# A Nanobody Against a Winged Helix-Turn-Helix Transcriptional Regulator

The target is a winged helix-turn-helix transcriptional regulator from Bacteroidota; the sequence shown may be one domain of it.

Target sequence: MAMIMEIIGGKWKPCLIHNIWHGHRRPSELQRLNPKASRRVLYQQLQELEEHGIIERVVYPVLPPKVEYFLTELGNSLLPVISVMDEWGAQYLSNPSKQPLLSKEV

Starting nanobody, the first parent sequence: QVQLVESGGGLVQAGGSLRLSCAASGSIFSIYVMGWYRQAPGKERELVAAINDRGDSTYYADSVKGRFTISRDNAKNTVYLQMNSLKPEDTAVYYCAAYEYFTEVLYWGQGTQVTVSS

Predicted complex (target, then binder):
């Protein structure tokens, strides 16, 4: 458990892996899908995923510059884990009476 | 919002050197692609040099290659343009620019005048 949390342990990292898997590869797309995350935190967590070999950053030699992220083979191997996390979270959210922290009014 | 302030412009004789600085404030500098543009009277603004967010990739216009060097110091939130072997054709207003990948917004400084006399 401690080892996998070193790799995917970050508030946005599972979401970013999931977003990239679904074809959202540009930093602007990832920010739009994660509007509560600061740009600094997304930049840092994307860098950490890259350093762990989960994603690759591709810089295109165009003006203005273009950057895309892709899952590596290792990153793809995490998808079953991310999927189970997502399924559990979806069922938890469907029962708000058991989630006082998430039951805040709008 | 990033605010960009250029400095280091002035009058210099041909063959001389100037170093432009651009200080960034109000946002996280390390997430920007930084660049220098210039605009001579009666001409369109042109990209002169750029440096990526990590500082490991640079671009130079053909007209300045070998004479100009762009660099950045992320600890000081500053980008530099070292201009050597200056020519009268380099006379222009030089603008610092910042491009952010996450918003795809391009920010501009107010410019600094560089004048190269023959």
């Amino acid at each position: 458990m401690a080892m996998i949390m070193e790799i995917i342990g970050g508030k946005w990292k599972p979401c970013l892996i999931h977003n990239i898997w679904h074809g959202h590869r540009r930093p602007s797309e990832l920010q739009r899908l994660n509007p509560k995350a600061s740009r600094r935190v997304l930049y840092q967590q994307l860098q950490e995923l890259e350093e762990h070999g989960i994603i690759e950053r591709v810089v295109y030699p165009v003006l203005p510059p273009k950057v895309e992220y892709f899952l590596t083979e290792l990153g793809n191997s995490l998808l079953p884990v991310i999927s189970v996390m997502d399924e559990w979270g979806a069922q938890y959210l469907s029962n708000p009476s058991k989630q006082p922290l998430l039951s805040k009014e709008v | 919002q990033v605010q960009l302030v250029e400095s280091g412009g002035g009058l210099v004789q041909a063959g001389g050197s100037l170093r432009l600085s651009c200080a960034a404030s109000g946002s996280i500098f390390s997430i920007y692609v930084m660049g220098w543009y210039r605009q001579a009277p009666g001409k369109e603004r042109e990209l002169v040099a750029a440096i990526n967010d990590r500082g490991d990739s640079t671009y130079y216009a053909d007209s300045v290659k070998g004479r100009f060097t762009i660099s950045r110091d992320n600890a000081k939130n500053t980008v530099y343009l070292q201009m050597n072997s200056l020519k009268p054709e380099d006379t222009a207003v030089y603008y610092c620019a910042a491009y952010e990948y996450f918003t795809e917004v391009l920010y501009w400084g107010q410019g600094t005048q560089v004048t190269v006399s023959s």

Every structure and every verdict on binding below is computed by a model, not measured at the bench. Residues are numbered sequentially along each chain shown.

## 1. Ser30Trp + Thr103Asp

Two binder loops change together. In the parent sequence, Ser30 in CDR1 only grazes the target's Tyr43, and Thr103 in CDR3 has an equally slight contact with the target's Arg39. The design exchanges the first for a large aromatic residue and the second for an acid.

My guess, from the prediction, is that Ser30Trp + Thr103Asp weakens binding. The parent sequence stays as it is. The model does not place the new side chains reliably, so the contacts cannot explain the result, and neither mutation can be singled out.

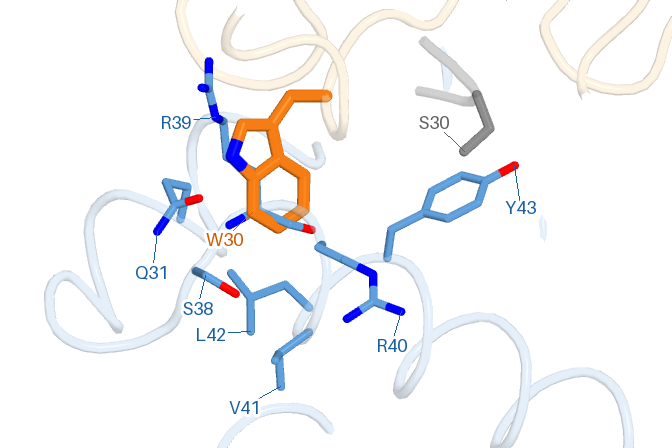
Close-up of Ser30Trp laid onto the parent pose, with the old side chain gray, the new one orange and target residues, including Arg39, Arg40 and Tyr43, blue. These views use one predicted model apiece and draw its polar contacts as dashes; a bond that most other predictions lack is treated as absent in the text.

## 2. Asn52Phe + Glu100Asp

Asn52, in CDR2 of the binder, has no steady contact with the target. Glu100, in CDR3, rests against the target's Arg39 and forms a salt bridge with it.

After Asn52Phe + Glu100Asp, the binder is predicted to bind more tightly, and both mutations enter the parent sequence. Phe52 now lies against Val59, Pro61, Pro65 and Val67 of the target, while Asp100 keeps the salt bridge to Arg39. Elsewhere, binder Asp56 gains a salt bridge with target Arg57, and binder Glu104 loses its own with target Arg26. A nonpolar ring probably suits this nonpolar patch better than an amide does, though the two mutations are not separated here.

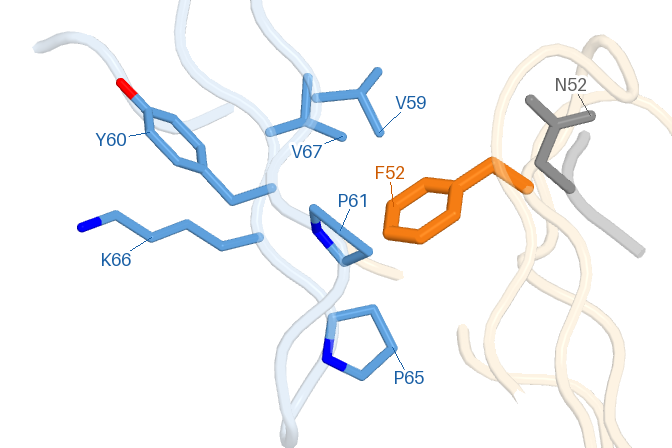
Close-up of Asn52Phe beside target residues Val59, Pro61, Pro65 and Val67.

## 3. Ser57Phe

Here Ser57Phe is examined. Ser57 lies in CDR2 of the binder and makes only faint contact with the target's Val59 and Pro61.

Predicted binding to the target is enhanced by it, and Phe57 joins the parent sequence. The new ring settles against Pro61, in a target loop. Its neighbor Phe52 gives up Pro61 and Val67 but holds Val59 and Pro65. The likely reason is added nonpolar contact where a small hydroxyl side chain offered little.

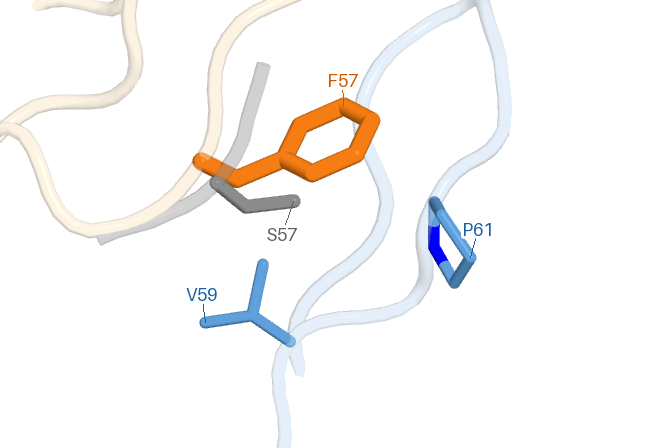
Close-up of Ser57Phe beside target residues Val59 and Pro61.

## 4. Phe52Ser

This design changes position 52 of CDR2 alone. Phe52 of the parent sequence packs against Val59, on a target strand, and Pro65, in a target loop.

In the model, Phe52Ser renders the binder far less sticky toward the target, so Phe52 is retained. Ser52 keeps only a glancing contact with Val59. Small gains by Ile31 and Tyr99 of the binder do not make up for this. The inference is that a small polar side chain cannot replace the nonpolar surface of the ring.

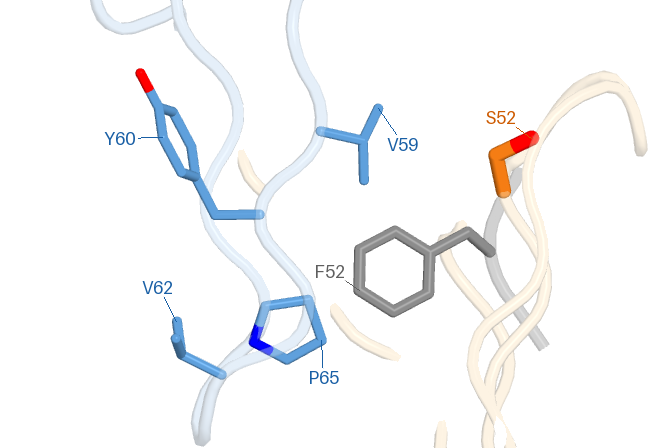
Close-up of Phe52Ser beside target residues Val59, Tyr60, Val62 and Pro65.

## 5. Phe102His

Phe102, in CDR3, reaches the target's helices, where it touches Pro27, Gln31, Arg39, Leu42, Tyr43 and Leu46.

Should Phe102His be made, recognition of the target will, by prediction, deteriorate badly; the parent sequence is unchanged. His102 still meets Pro27, Arg39 and Tyr43 but loses Gln31, Leu42 and Leu46. Histidine is aromatic too, but more polar, which probably makes it a poorer partner for the two leucines.

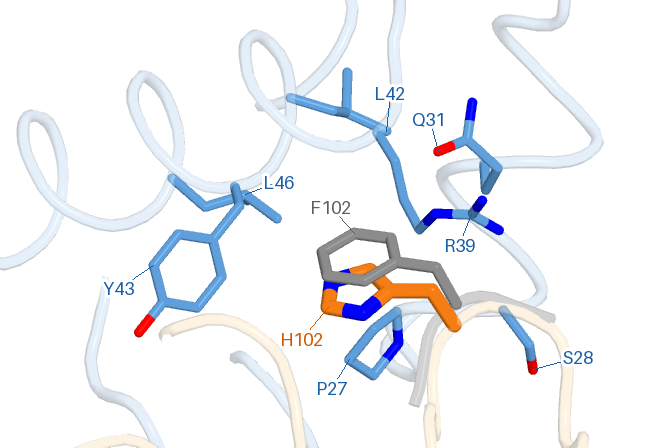
Close-up of Phe102His beside target residues Pro27, Gln31, Arg39, Leu42, Tyr43 and Leu46.

## 6. Arg54Ile

Arg54, in CDR2, forms a salt bridge with the target's Glu50. It also packs against the target's Arg57, a neighbor of like charge.

My guess, following the model, is that Arg54Ile weakens binding greatly, and Arg54 remains. Ile54 still lies against Arg57 but has no charge to offer Glu50. Removing the like-charge pair evidently does not compensate. Loss of the salt bridge is the simplest explanation, although several nearby contacts also rearrange.

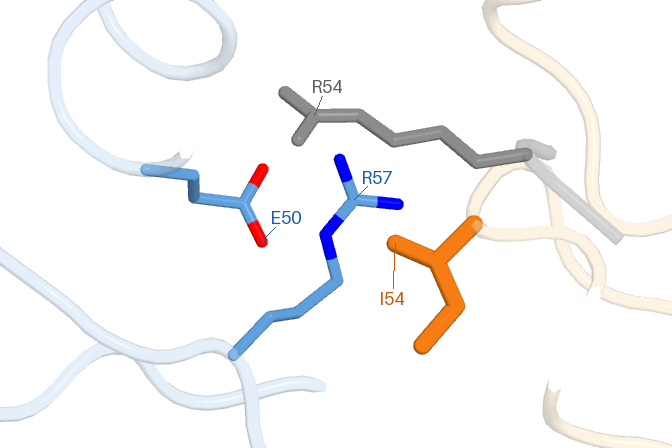
Close-up of Arg54Ile beside target residues Glu50 and Arg57, with the old binder laid onto the new pose.

## 7. Tyr99Leu

Tyr99, in CDR3, packs against Pro65 in a proline-rich loop of the target. The mutation keeps a nonpolar side chain there but removes the aromatic ring and its hydroxyl.

After Tyr99Leu, the binder is predicted to bind much more loosely, and the parent sequence is kept. Leu99 still touches Pro65, so the listed contacts explain little of so large a drop. Perhaps the aromatic ring itself matters beside proline, but this is only an inference.

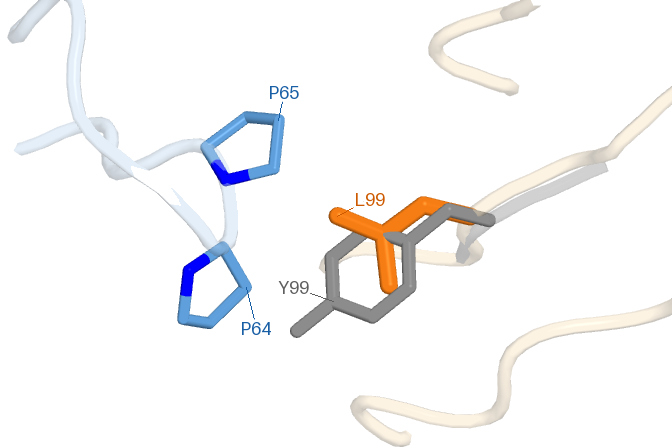
Close-up of Tyr99Leu beside target residues Pro64 and Pro65.

## 8. Phe52Ala + Asp53Asn

Here Phe52Ala + Asp53Asn is examined, a pair of adjacent changes in CDR2. Phe52 packs against the target's Val59 and Pro65; Asp53 hydrogen-bonds to the target's Tyr43 and forms a salt bridge with its Arg57.

Predicted binding to the target is severely diminished by the pair, which is not carried forward. The model gives no reliable placement for the new residues. The result fits the loss of a nonpolar ring and of a negative charge, but the shares of the two cannot be divided.

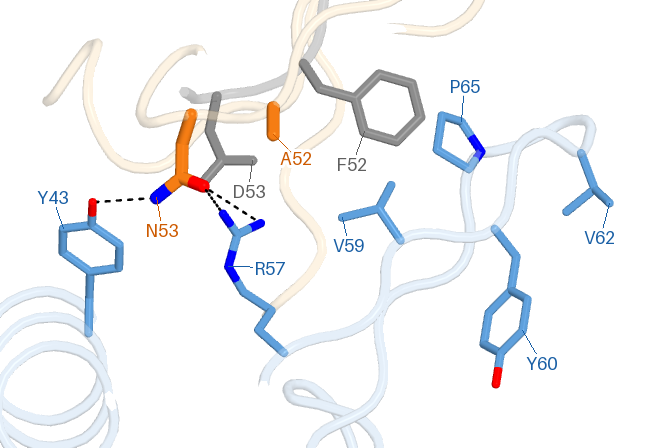
Close-up of Phe52Ala + Asp53Asn beside target residues Tyr43, Arg57, Val59 and Pro65.

## 9. Asp53Glu + Arg54Ser

The same CDR2 stretch changes again. Asp53 bonds to the target's Tyr43 and Arg57 as before, and Arg54 pairs with the target's Glu50 while packing on Arg57.

In the model, Asp53Glu + Arg54Ser renders the binder far less sticky toward the target, and the parent sequence stands. Glu53 keeps the hydrogen bond to Tyr43 but not the salt bridge to Arg57, and Ser54 finds no steady partner. The whole pose shifts, and Phe52 loses Pro65. Two lost salt bridges are a plausible cause, with the blame still shared.

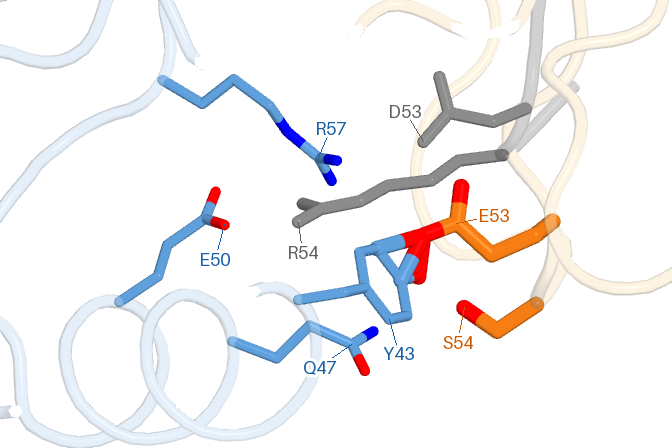
Close-up of Asp53Glu + Arg54Ser beside target residues Tyr43, Gln47, Glu50 and Arg57.

## 10. Val33Ala + Thr103Asp

Val33, in CDR1, packs against the target's Pro65. Thr103, in CDR3, barely meets the target's Arg39. The design trims the first and gives the second a negative charge.

Should Val33Ala + Thr103Asp be made, recognition of the target will, by prediction, improve; both mutations enter the parent sequence. Ala33 still touches Pro65, and Asp103 packs against Arg39 and forms a salt bridge with it. Opposite charges offer a natural reason, but the contribution of Ala33 is not isolated.

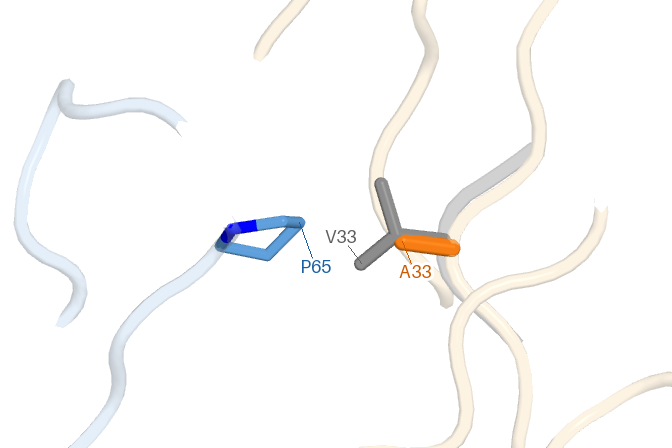
Close-up of Val33Ala beside target residue Pro65.

## 11. Arg54Phe + Phe57Ser

Both mutations fall in CDR2. Arg54 holds its salt bridge to the target's Glu50 and packs on Arg57; Phe57 rests on the target's Pro61.

My guess, again from the model, is that Arg54Phe + Phe57Ser weakens binding greatly. Neither mutation is kept. With no trustworthy pose for the new side chains, the cause stays open, though the design does give up both a positive charge and a nonpolar ring.

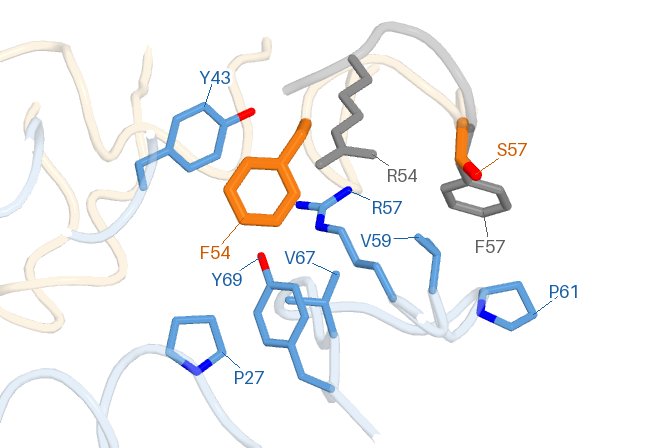
Close-up of Arg54Phe + Phe57Ser laid onto the parent pose, beside target residues including Tyr43, Arg57, Val59 and Pro61.

## 12. Phe102Leu

Position 102 of CDR3 is changed alone. Phe102 contacts the target's Pro27, Gln31, Arg39, Leu42, Tyr43 and Leu46.

After Phe102Leu, the binder is predicted to bind more loosely, and Phe102 is retained. Leu102 keeps only Pro27 and Arg39, while the neighboring Asp103 no longer packs on Arg39. Leucine is nonpolar but smaller and not aromatic, so it probably fills less of this helical site.

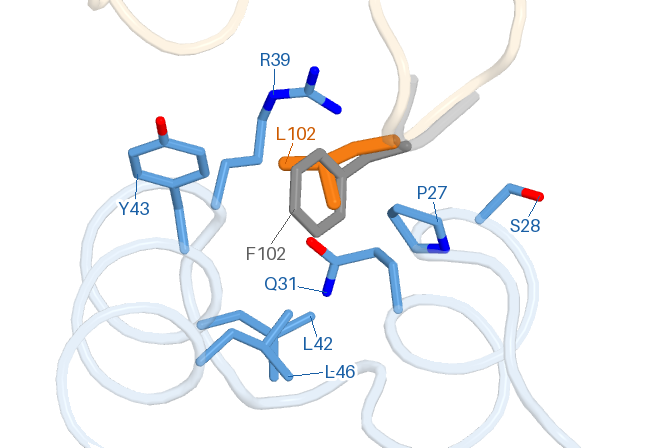
Close-up of Phe102Leu beside target residues Pro27, Gln31, Arg39, Leu42, Tyr43 and Leu46.

## 13. Ser30Asn + Asp103Thr

Here Ser30Asn + Asp103Thr is examined. The backbone of Ser30, in CDR1, hydrogen-bonds to the target's Tyr43; Asp103, in CDR3, packs against the target's Arg39 and forms a salt bridge with it.

Predicted binding to the target is essentially unaffected by the pair, and the parent sequence stays. Asn30 keeps the backbone hydrogen bond and adds packing on Tyr43. Thr103 merely brushes Arg39, its charge gone. A gain at one site may offset a loss at the other, but the design cannot confirm it.

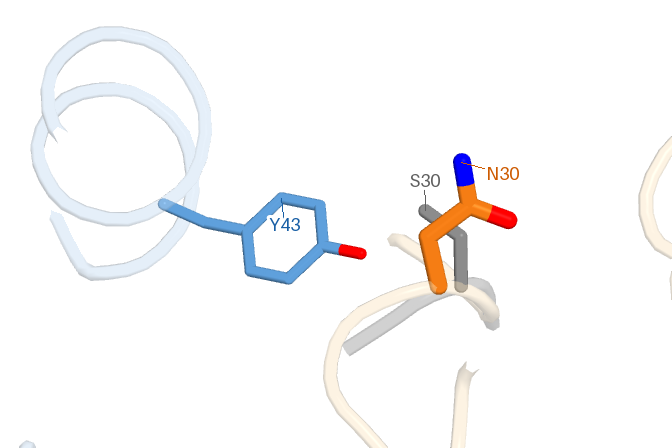
Close-up of Ser30Asn beside target residue Tyr43.

## 14. Tyr101Lys + Asp103Glu

Two CDR3 residues change. Tyr101 packs against the target's Pro27, Pro65 and Val67, and its backbone hydrogen-bonds to that of the target's Ser28. Asp103 packs on the target's Arg39 and forms a salt bridge with it.

In the model, Tyr101Lys + Asp103Glu renders the binder less sticky toward the target, so neither is adopted. Lys101 loses Pro65 and the backbone bond, and its positive charge sits near the target's Arg57. Glu103 still packs on Arg39 but without the salt bridge. Like charges probably hurt, though the two mutations remain entangled.

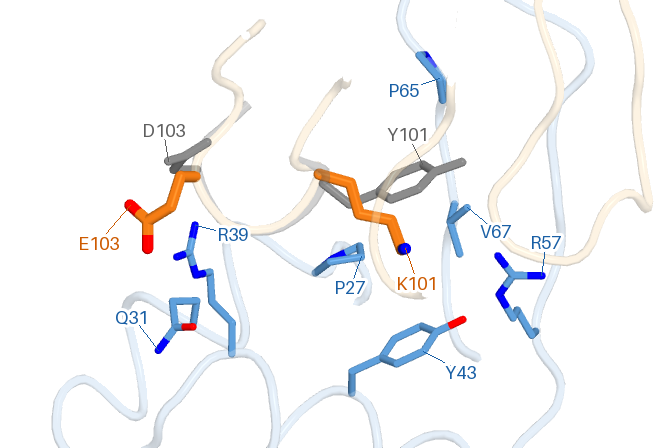
Close-up of Tyr101Lys + Asp103Glu beside target residues including Pro27, Arg39, Arg57, Pro65 and Val67.

## 15. Phe52Tyr + Phe57Leu

Both aromatic residues change within CDR2. Phe52 packs on the target's Val59 and Pro65, and Phe57 on its Pro61.

Should Phe52Tyr + Phe57Leu be made, recognition of the target will, by prediction, deteriorate, and the parent sequence is kept. Yet Tyr52 holds both of its contacts and adds side-chain hydrogen bonds to the backbone of the target's Tyr60 and Val62, while Leu57 still touches Pro61. The contacts do not account for the decline.

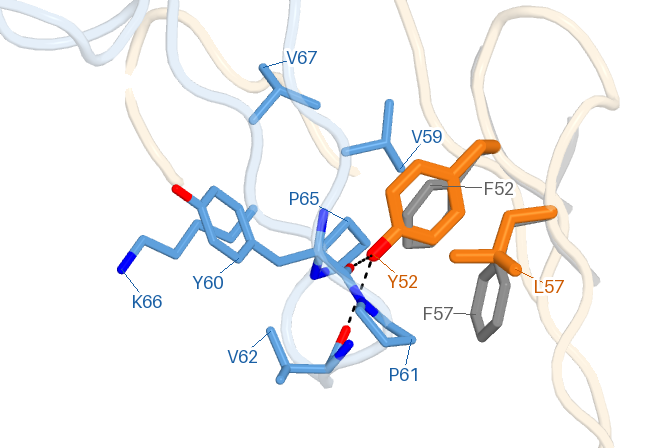
Close-up of Phe52Tyr + Phe57Leu beside target residues including Val59, Tyr60, Pro61, Val62 and Pro65.

## 16. Asp53Asn + Asp103Gly

Two acids are removed, one from CDR2 and one from CDR3. Asp53 hydrogen-bonds to the target's Tyr43 and forms a salt bridge with its Arg57; Asp103 forms a salt bridge with the target's Arg39 and packs on it.

My guess, on the model's evidence, is that Asp53Asn + Asp103Gly weakens binding greatly, and neither mutation is kept. The new residues have no dependable placement. Losing two negative charges that face target arginines is a reasonable inference, without a way to apportion it.

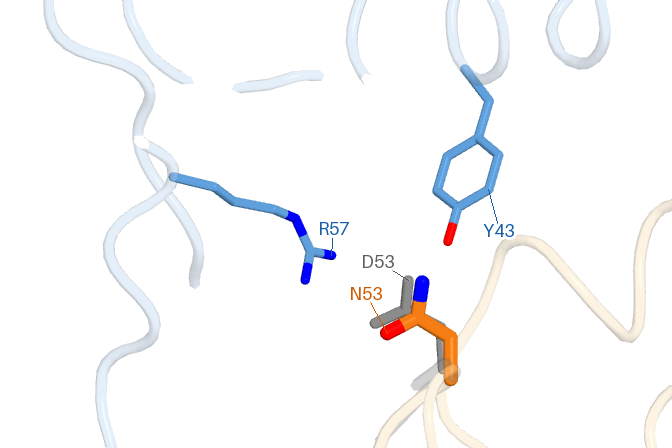
Close-up of Asp53Asn laid onto the parent pose, beside target residues Tyr43 and Arg57.

## The best design

The parent sequence left standing carries Val33Ala, Asn52Phe, Ser57Phe, Glu100Asp and Thr103Asp. It is predicted to bind far better than the starting nanobody.

Best design: QVQLVESGGGLVQAGGSLRLSCAASGSIFSIYAMGWYRQAPGKERELVAAIFDRGDFTYYADSVKGRFTISRDNAKNTVYLQMNSLKPEDTAVYYCAAYDYFDEVLYWGQGTQVTVSS

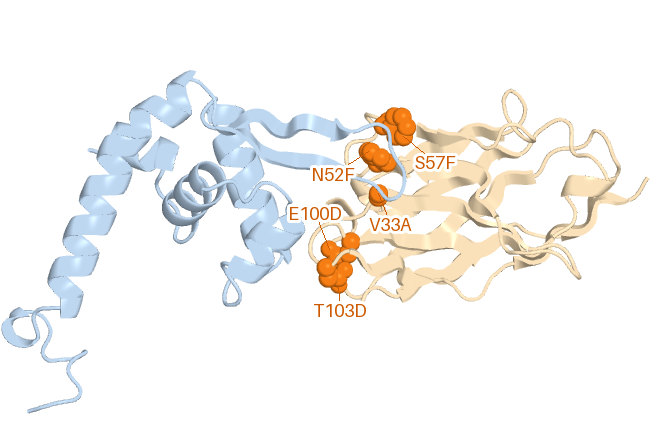
The whole complex of the best design, with the target pale blue, the binder pale orange and the side chains that differ from the start shown as orange spheres.

## What this target wants from a binder

The predictions favor a binder that sets nonpolar rings on the target's nonpolar patches and places charges opposite its charged residues.

In CDR2, position 52 calls for an aromatic side chain against Val59 and Pro65: serine alone is costly there. Phenylalanine at 57 helps against Pro61, while leucine remains unproven because it was tried only alongside another change. In CDR3, position 102 wants phenylalanine among the target's helices; both histidine and leucine fall short. Tyrosine is favored at 99, even though the contacts do not show why, and probably at 101, where lysine was tested only in company.

Charge matters as much. Position 54 needs its arginine for Glu50, since isoleucine alone fails. Aspartate at 53 seems important for Tyr43 and Arg57, but every change there came with another. Acids at 100 and 103 suit Arg39, although the value of Asp103 is less certain: replacing it with threonine, together with Ser30Asn, costs nothing visible.

What to avoid, then, is a small polar residue in place of a packed ring, the loss of Arg54's charge, and, more tentatively, a new positive charge near the target's Arg57.